The target is a DUF5640 domain-containing protein from Bacillus.

Target sequence: MRFHKLLLASIFTLVLLAGCSSDSSKVVGEWVDQFGVMTFEFKKDGAYTLDSGYGGNEGTYEVDGKNLTLNFNDQTLKFAYNFNGDKLELKGEGDVQPIVLTKVE

Starting antibody Fv, with VH and VL each numbered sequentially: VH: QVQLVQSGAEVKKPGSSVKVSCKASGGSFSSSFYIWVRQAPGQGLEWMGRILPIFGHPNYAQKFQGRVTITADKSTTTAYMELSSLRSEDTAVYYCARQDYDEPLNGFKDWGQGTLVTVSS VL: DIQMTQSPSTLSASVGDRVTITCRASQSMGVLFAWYQQKPGKAPKLLIYKTSILESGVPSRFSGSGSGTEFTLTISSLQPDDFATYYCQQNYRVPATFGQGTKLEIK

Computed backbone of the complex, before any changes:
Amino acid sequence: MRFHKLLLASIFTLVLLAGCSSDSSKVVGEWVDQFGVMTFEFKKDGAYTLDSGYGGNEGTYEVDGKNLTLNFNDQTLKFAYNFNGDKLELKGEGDVQPIVLTKVE
Amino acid sequence: QVQLVQSGAEVKKPGSSVKVSCKASGGSFSSSFYIWVRQAPGQGLEWMGRILPIFGHPNYAQKFQGRVTITADKSTTTAYMELSSLRSEDTAVYYCARQDYDEPLNGFKDWGQGTLVTVSS
Amino acid sequence: DIQMTQSPSTLSASVGDRVTITCRASQSMGVLFAWYQQKPGKAPKLLIYKTSILESGVPSRFSGSGSGTEFTLTISSLQPDDFATYYCQQNYRVPATFGQGTKLEIK
């Protein structure tokens, strides 16, 4: 009984990750912001880099169907995301305007 | 109109650390770069680093890499600069400044009043 | 890092004079230059950005020009309020380096 409950919780977690994998697949790649200031690379393994021409900062990210979350050092940053054509829009909590990313081929 | 108000002057011993605050009012805190620039007595302006609070990632000048930590707190609209392993040559006025993220070609439009940090035995 | 070299280091002039301060960058960088004025005991004040655009509230006697690696700040008719130290800055690459400054003094 306990072992089956833990197995079901693990399967449920994997299904949630699989359910979010299409958005996670869309995020994978290199993206530049609309002002040319920042370049993100979101990797398949859940790592990301952020480069502003100075070398990479590194962290991890998650995508949960509504939010993209960045983890960097002791900080967690949460963005509501939206794919709009060939662009990815990120809006932070309390922010007036989203940041628009364009995929680098 | 954005105002930047910094914490007060500090006297520090060599080997210690200092953390200077920069409280912003007005404007959009998350969508602005907060930059730290210092000026030693009788010297020019030295760019130390920056942060964009919406992304939380600082950039540092190579000279300060490993000694400087720049952070931002969106809930209090306050940027911070912490400089560790202080030496006498770190005696300077430390300024915070603001640059628009959506106008990245603009200069630093708003400046804090400066914080004098004196490092002496 | 991009080095910024200002000339002259000190400039003596009289009220009403036309003065020019030059800044040279170690690399070509388009138009991403700014100029600041600083008075003793005060924070720097932005005068000009994008080489030639005056910040709001800056008198029209200030102008900027240049391209590539050489940029100038011109004050067409000096006023008493203009005696200060002037810094150029590149905003093209991090770190956004400043020139060493030009002190404009009363003759």

All structures and outcomes here come from computed predictions of the interface, not from measurements.

## Round 1

The short version for VH I54Y: likely better binding. In CDR-H2, VH Ile54 rests against target Phe79, Asp95 and Ile99. Tyrosine keeps these contacts and adds hydrogen bonds to the backbone of target Leu90, Gly92 and Gln97. These plausibly outweigh a lost hydrogen bond between VH Lys74 and the target Glu93 backbone. The variant becomes the parent.

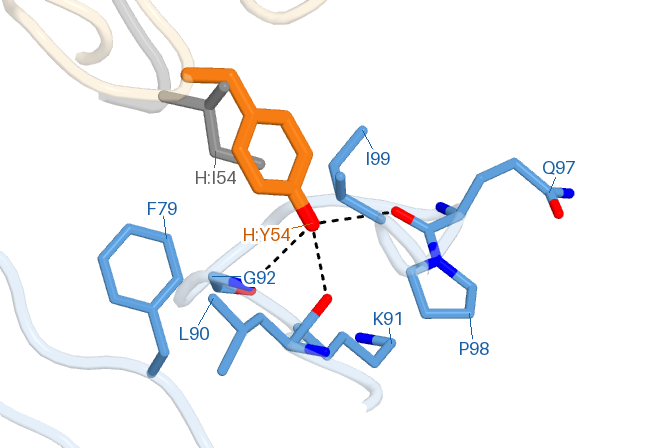
VH I54Y near target Phe79, Leu90, Gly92 and Gln97, with the old side chain gray, the new one orange and target residues blue. These views use one predicted model apiece and draw its polar contacts as dashes; the text counts only contacts that most of the models share.

## Round 2

On the matter of VH D102S, predicted binding is essentially unaffected. Aspartate and serine both lie against target Phe35, suggesting that this CDR-H3 contact needs no charge. VH Pro104 also gains contact with that ring, without evident benefit. The parent stays.

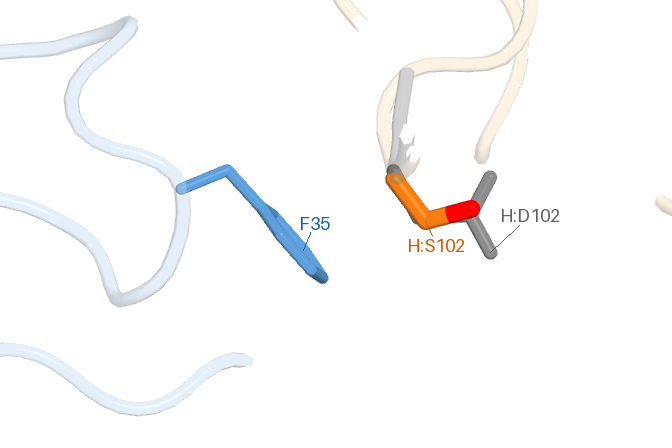
VH D102S beside target Phe35.

## Round 3

The variant assessed here pairs VH R50S with VL R93L, and its predicted binding is far weaker than the parent's. VH Arg50 in CDR-H2 hydrogen-bonds to target Ser52, while VL Arg93 in CDR-L3 only grazes target Tyr54. Serine may be too short to keep the bond, but the variant cannot be placed reliably and neither edit is isolated. Both are dropped.

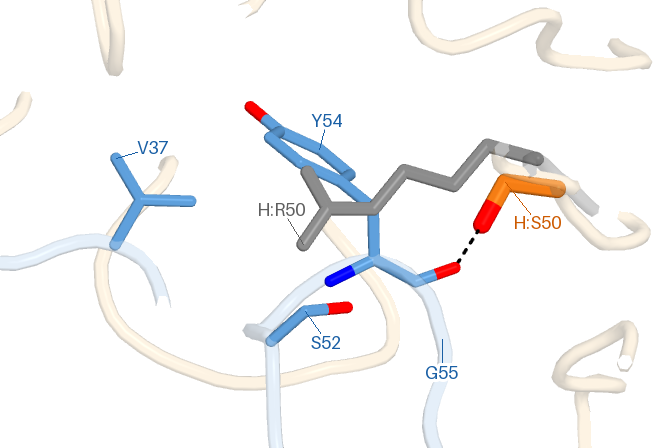
VH R50S near target Ser52 and Tyr54.

## Round 4

The VH Y54F/H57G mutant should bind the target far less avidly than the parent. Phenylalanine lacks the hydroxyl that VH Tyr54 offers the target backbone. Glycine removes the CDR-H2 histidine ring that hydrogen-bonds to target Tyr48 and touches Leu50, Asn57 and Phe72. Either loss could matter, as the new geometry is uncertain. The parent stays.

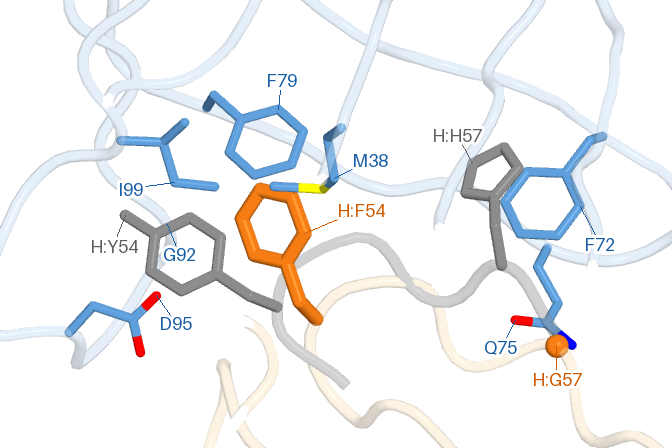
VH Y54F and H57G near target Phe72, Phe79 and Gly92.

## Round 5

The VH H57F/Y101K variant binds the target far worse, probably. In the parent, VH Tyr101 of CDR-H3 hydrogen-bonds to target Asp33 and nestles among Phe35, Val37 and Ile99. Lysine gives up that ring, while phenylalanine cannot reproduce the hydrogen bond from VH His57 to target Tyr48. No dependable complex emerges to separate these effects, and both edits are dropped.

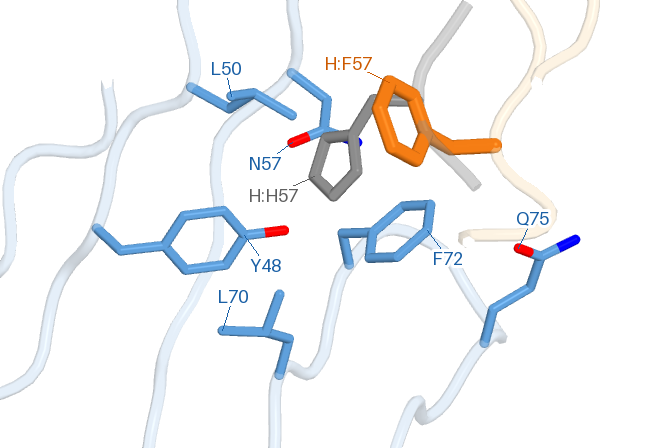
VH H57F near target Tyr48, Leu50 and Phe72.

## Round 6

The short version for VH Y101E with D102N: likely much worse binding. The modelled placement is unreliable, but glutamate would replace an aromatic ring with a negative charge beside target Asp33. Asparagine next to target Phe35 looks milder, although its effect is not isolated. The parent stays.

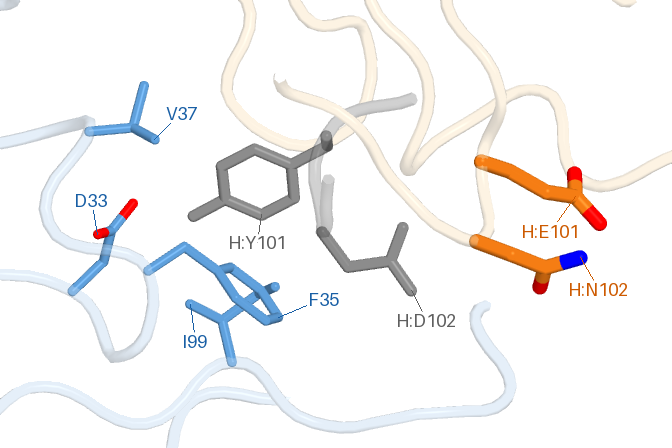
VH Y101E and D102N, overlaid on the parent's pose, near target Asp33 and Phe35.

## Round 7

With VH Y101K alone, predicted binding suffers greatly. Lysine could in principle pair with target Asp33, yet no convincing bound arrangement appears. Opposite charge apparently cannot replace the tyrosine's fit against target Phe35, Val37 and Ile99. The edit, which could by itself account for round 5, is discarded.

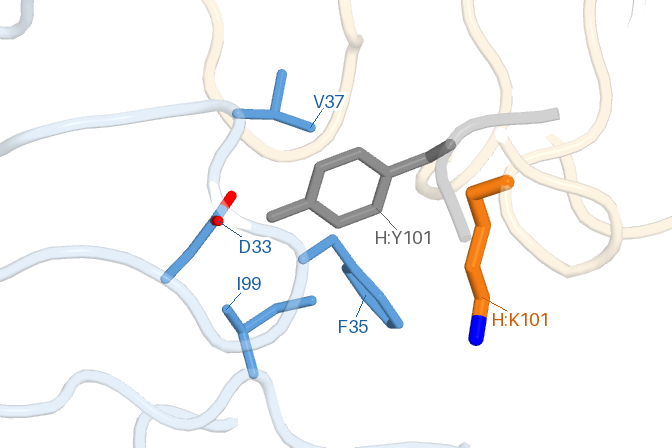
VH Y101K, overlaid on the parent's pose, near target Asp33, Phe35, Val37 and Ile99.

## Round 8

For the VH L52D/G56D variant, computed binding is far weaker than the parent's. Within CDR-H2, VH Leu52 brushes target Met38, and VH Gly56 lies at the edge of target Phe72, Gln75 and Leu77. Burying carboxylates against this largely nonpolar surface is probably costly, though there is no trustworthy structure to confirm it. Neither edit is kept.

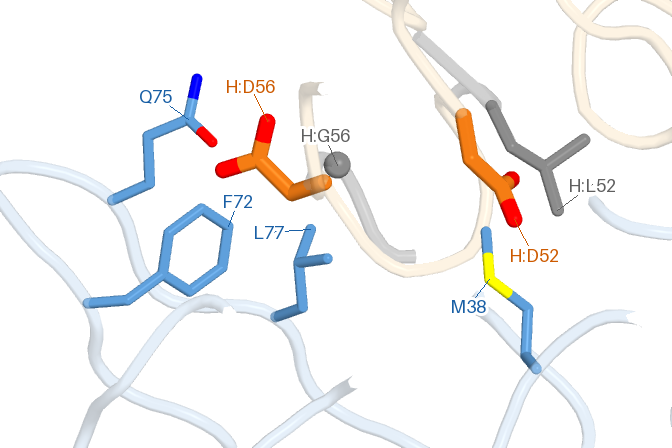
VH L52D and G56D, overlaid on the parent's pose, near target Met38, Phe72 and Leu77.

## Round 9

The VH Y54R mutant should bind much less avidly than the parent. Its contacts are unresolved, but arginine would put a flexible, charged side chain where the tyrosine ring meets target Phe79 and Ile99. Nearby target Asp95 does not appear to compensate. The parent stays.

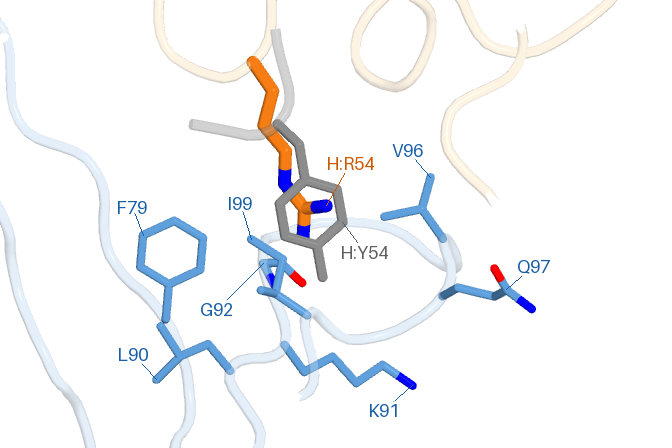
VH Y54R near target Phe79, Gly92 and Ile99.

## Round 10

The VH F55I variant binds the target worse, probably. VH Phe55 in CDR-H2 sits against target Phe40, Phe79 and Ile99, all on strands. The smaller, branched isoleucine may fill this hydrophobic site less well, though its placement is uncertain. Phenylalanine is retained.

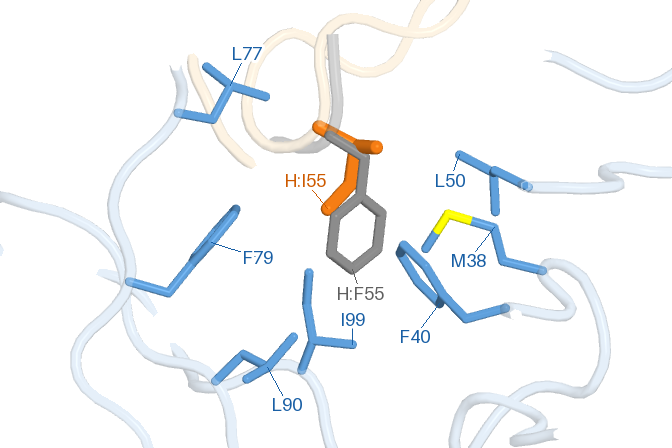
VH F55I near target Phe40, Phe79 and Ile99.

## Round 11

The short version for VH F55M with P104W: likely far worse binding. Methionine removes the ring facing target Phe40 and Phe79. Tryptophan replaces a compact CDR-H3 proline against target Val37 and could crowd the site or reshape the loop. Without a reliable complex the cause remains open, and the parent stays.

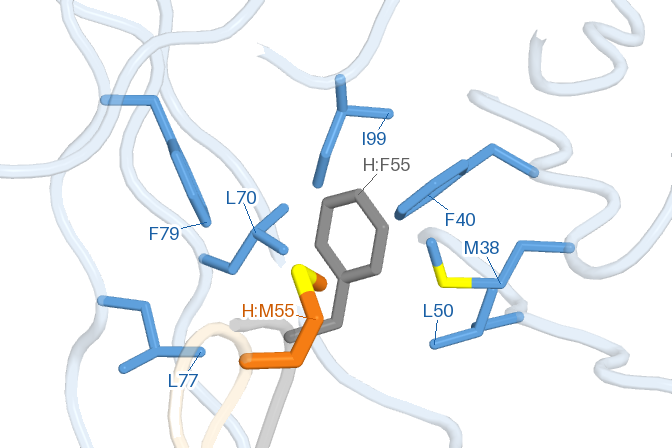
VH F55M near target Met38, Phe40 and Phe79.

## Round 12

On the matter of VH G56L with D102T, predicted binding improves greatly. Where glycine makes only glancing contact, VH Leu56 settles against target Gln75 and Leu77. VH Thr102 keeps the aspartate's contact with target Phe35. Filling the space at VH 56 is a plausible explanation, but neither edit is tested alone. Both enter the new parent.

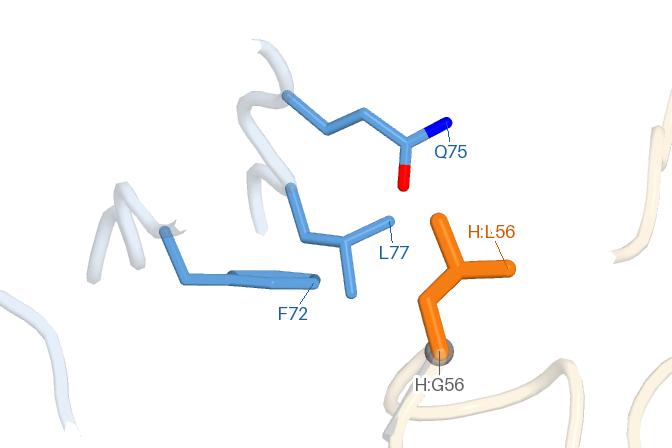
VH G56L near target Phe72, Gln75 and Leu77.

## Round 13

The variant assessed here is VH Y54L/Y101F, and its predicted binding is far weaker than the parent's. VH Tyr54 hydrogen-bonds to the backbone of target Leu90 and Gly92, and VH Tyr101 to target Asp33. Neither new side chain can make such bonds, which may explain the decline, but the complex is too uncertain to apportion it. Both edits are dropped.

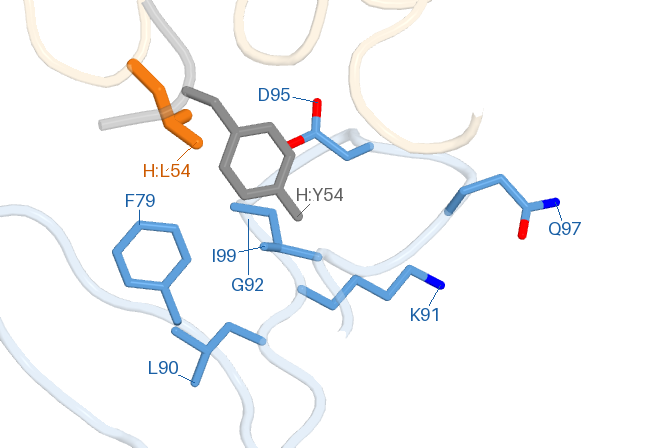
VH Y54L near target Phe79, Leu90 and Gly92.

## Round 14

The VH Y54I/P58I mutant should bind the target more avidly than the parent. The restored VH Ile54 touches target Phe79 and Ile99 but gives up the tyrosine's hydrogen bonds. VH Ile58, like the proline, only skims target Asn57. However, the backbones of VH Phe55 and Leu56 now hydrogen-bond to that asparagine, and VH His57 shifts its packing from it to target Ser52.

Removing proline may let CDR-H2 settle differently, which could reconcile this result with round 1, although the edits are not separated. Both carry forward.

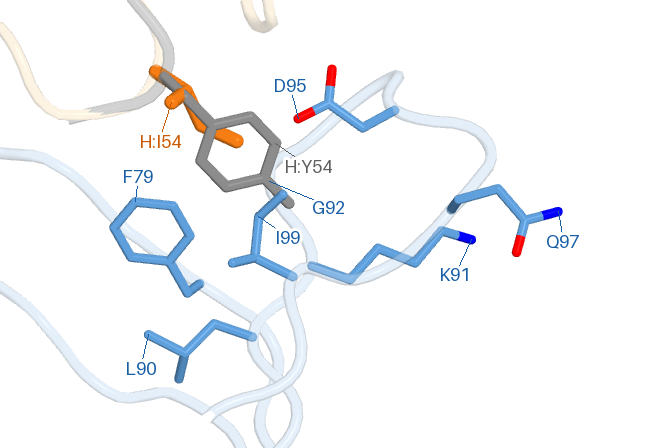
VH Y54I near target Phe79, Asp95 and Ile99.

## Round 15

The variant with VH Y101N and VL V94I binds far worse, probably. VH Asn101 scarcely reaches target Asp33, Phe35 and Val37 and loses the tyrosine's hydrogen bond, while VH Phe33 and Phe55 lose contact with target Met38. In CDR-L3, VL Ile94 stays against target Tyr54 and adds a backbone hydrogen bond to it. The losses seem to dominate, consistent with round 7, and the parent stays.

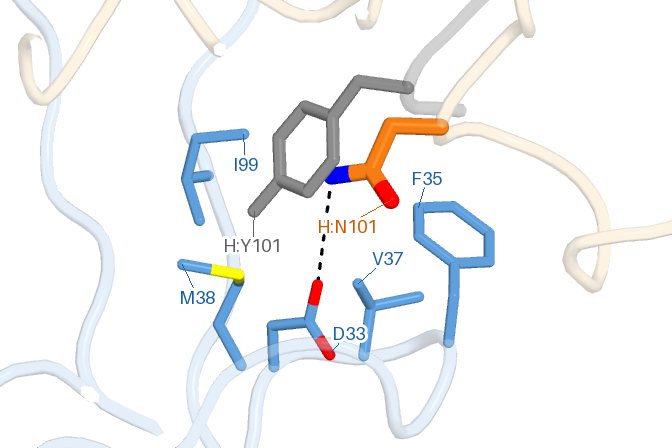
VH Y101N near target Asp33, Phe35 and Val37.

## Round 16

The short version for VH I54L with L56F: likely no change in binding. VH Leu54 preserves the contacts with target Phe79 and Ile99. VH Phe56 trades target Leu77 for Phe72, keeping Gln75 and the backbone bond to Asn57. VH Ser30 and Lys74 lose their polar links to target Asp95, and the lysine also releases target Glu93. The contacts do not show whether these losses are minor or offset. The parent stays.

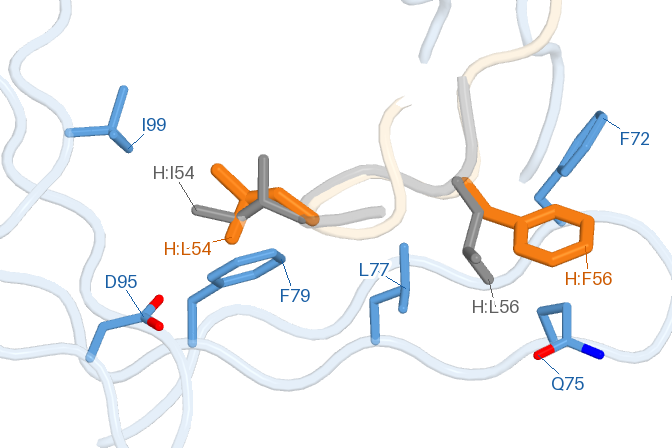
VH I54L and L56F near target Phe72, Gln75, Phe79 and Ile99.

## The resulting design and what the target favors

The best design is the round 14 variant, which is predicted to bind far better than the start and has a confidently modelled interface. It carries VH G56L, P58I and D102T, with VH 54 back at isoleucine.

Final sequence: VH: QVQLVQSGAEVKKPGSSVKVSCKASGGSFSSSFYIWVRQAPGQGLEWMGRILPIFLHINYAQKFQGRVTITADKSTTTAYMELSSLRSEDTAVYYCARQDYTEPLNGFKDWGQGTLVTVSS VL: DIQMTQSPSTLSASVGDRVTITCRASQSMGVLFAWYQQKPGKAPKLLIYKTSILESGVPSRFSGSGSGTEFTLTISSLQPDDFATYYCQQNYRVPATFGQGTKLEIK

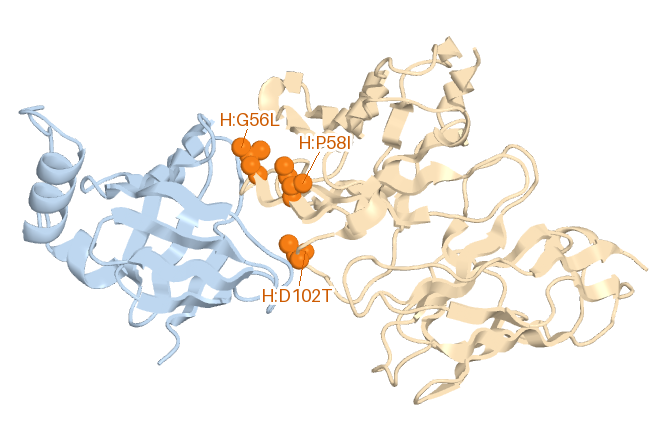
The final complex, with the target pale blue, the binder pale orange and side chains that differ from the start as orange spheres.

The predictions favor a hydrophobic CDR-H2 against the target's strands. That means phenylalanine at VH 55, facing target Phe40, Phe79 and Ile99, and a sizeable nonpolar residue such as leucine or phenylalanine at VH 56. At VH 54, tyrosine is preferred to isoleucine in the starting loop, while isoleucine or leucine serves in the later loop containing VH Ile58.

In CDR-H3, they favor tyrosine at VH 101, which combines a hydrogen bond to target Asp33 with ring contacts to Phe35, Val37 and Ile99. Every variant replacing it fares far worse. VH 102 is more permissive, accommodating aspartate, serine or threonine. The best design also keeps hydrogen bonds from VH Arg50, His57 and Asn59 to target Ser52, and CDR-L3 against target Tyr54, though their separate contributions are untested.

The predictions argue against arginine at VH 54, isoleucine at VH 55 and lysine at VH 101. Paired edits suggest, less directly, avoiding acidic residues at VH 52, 56 and 101, very small residues at VH 50 and 57, and added bulk at VH 104.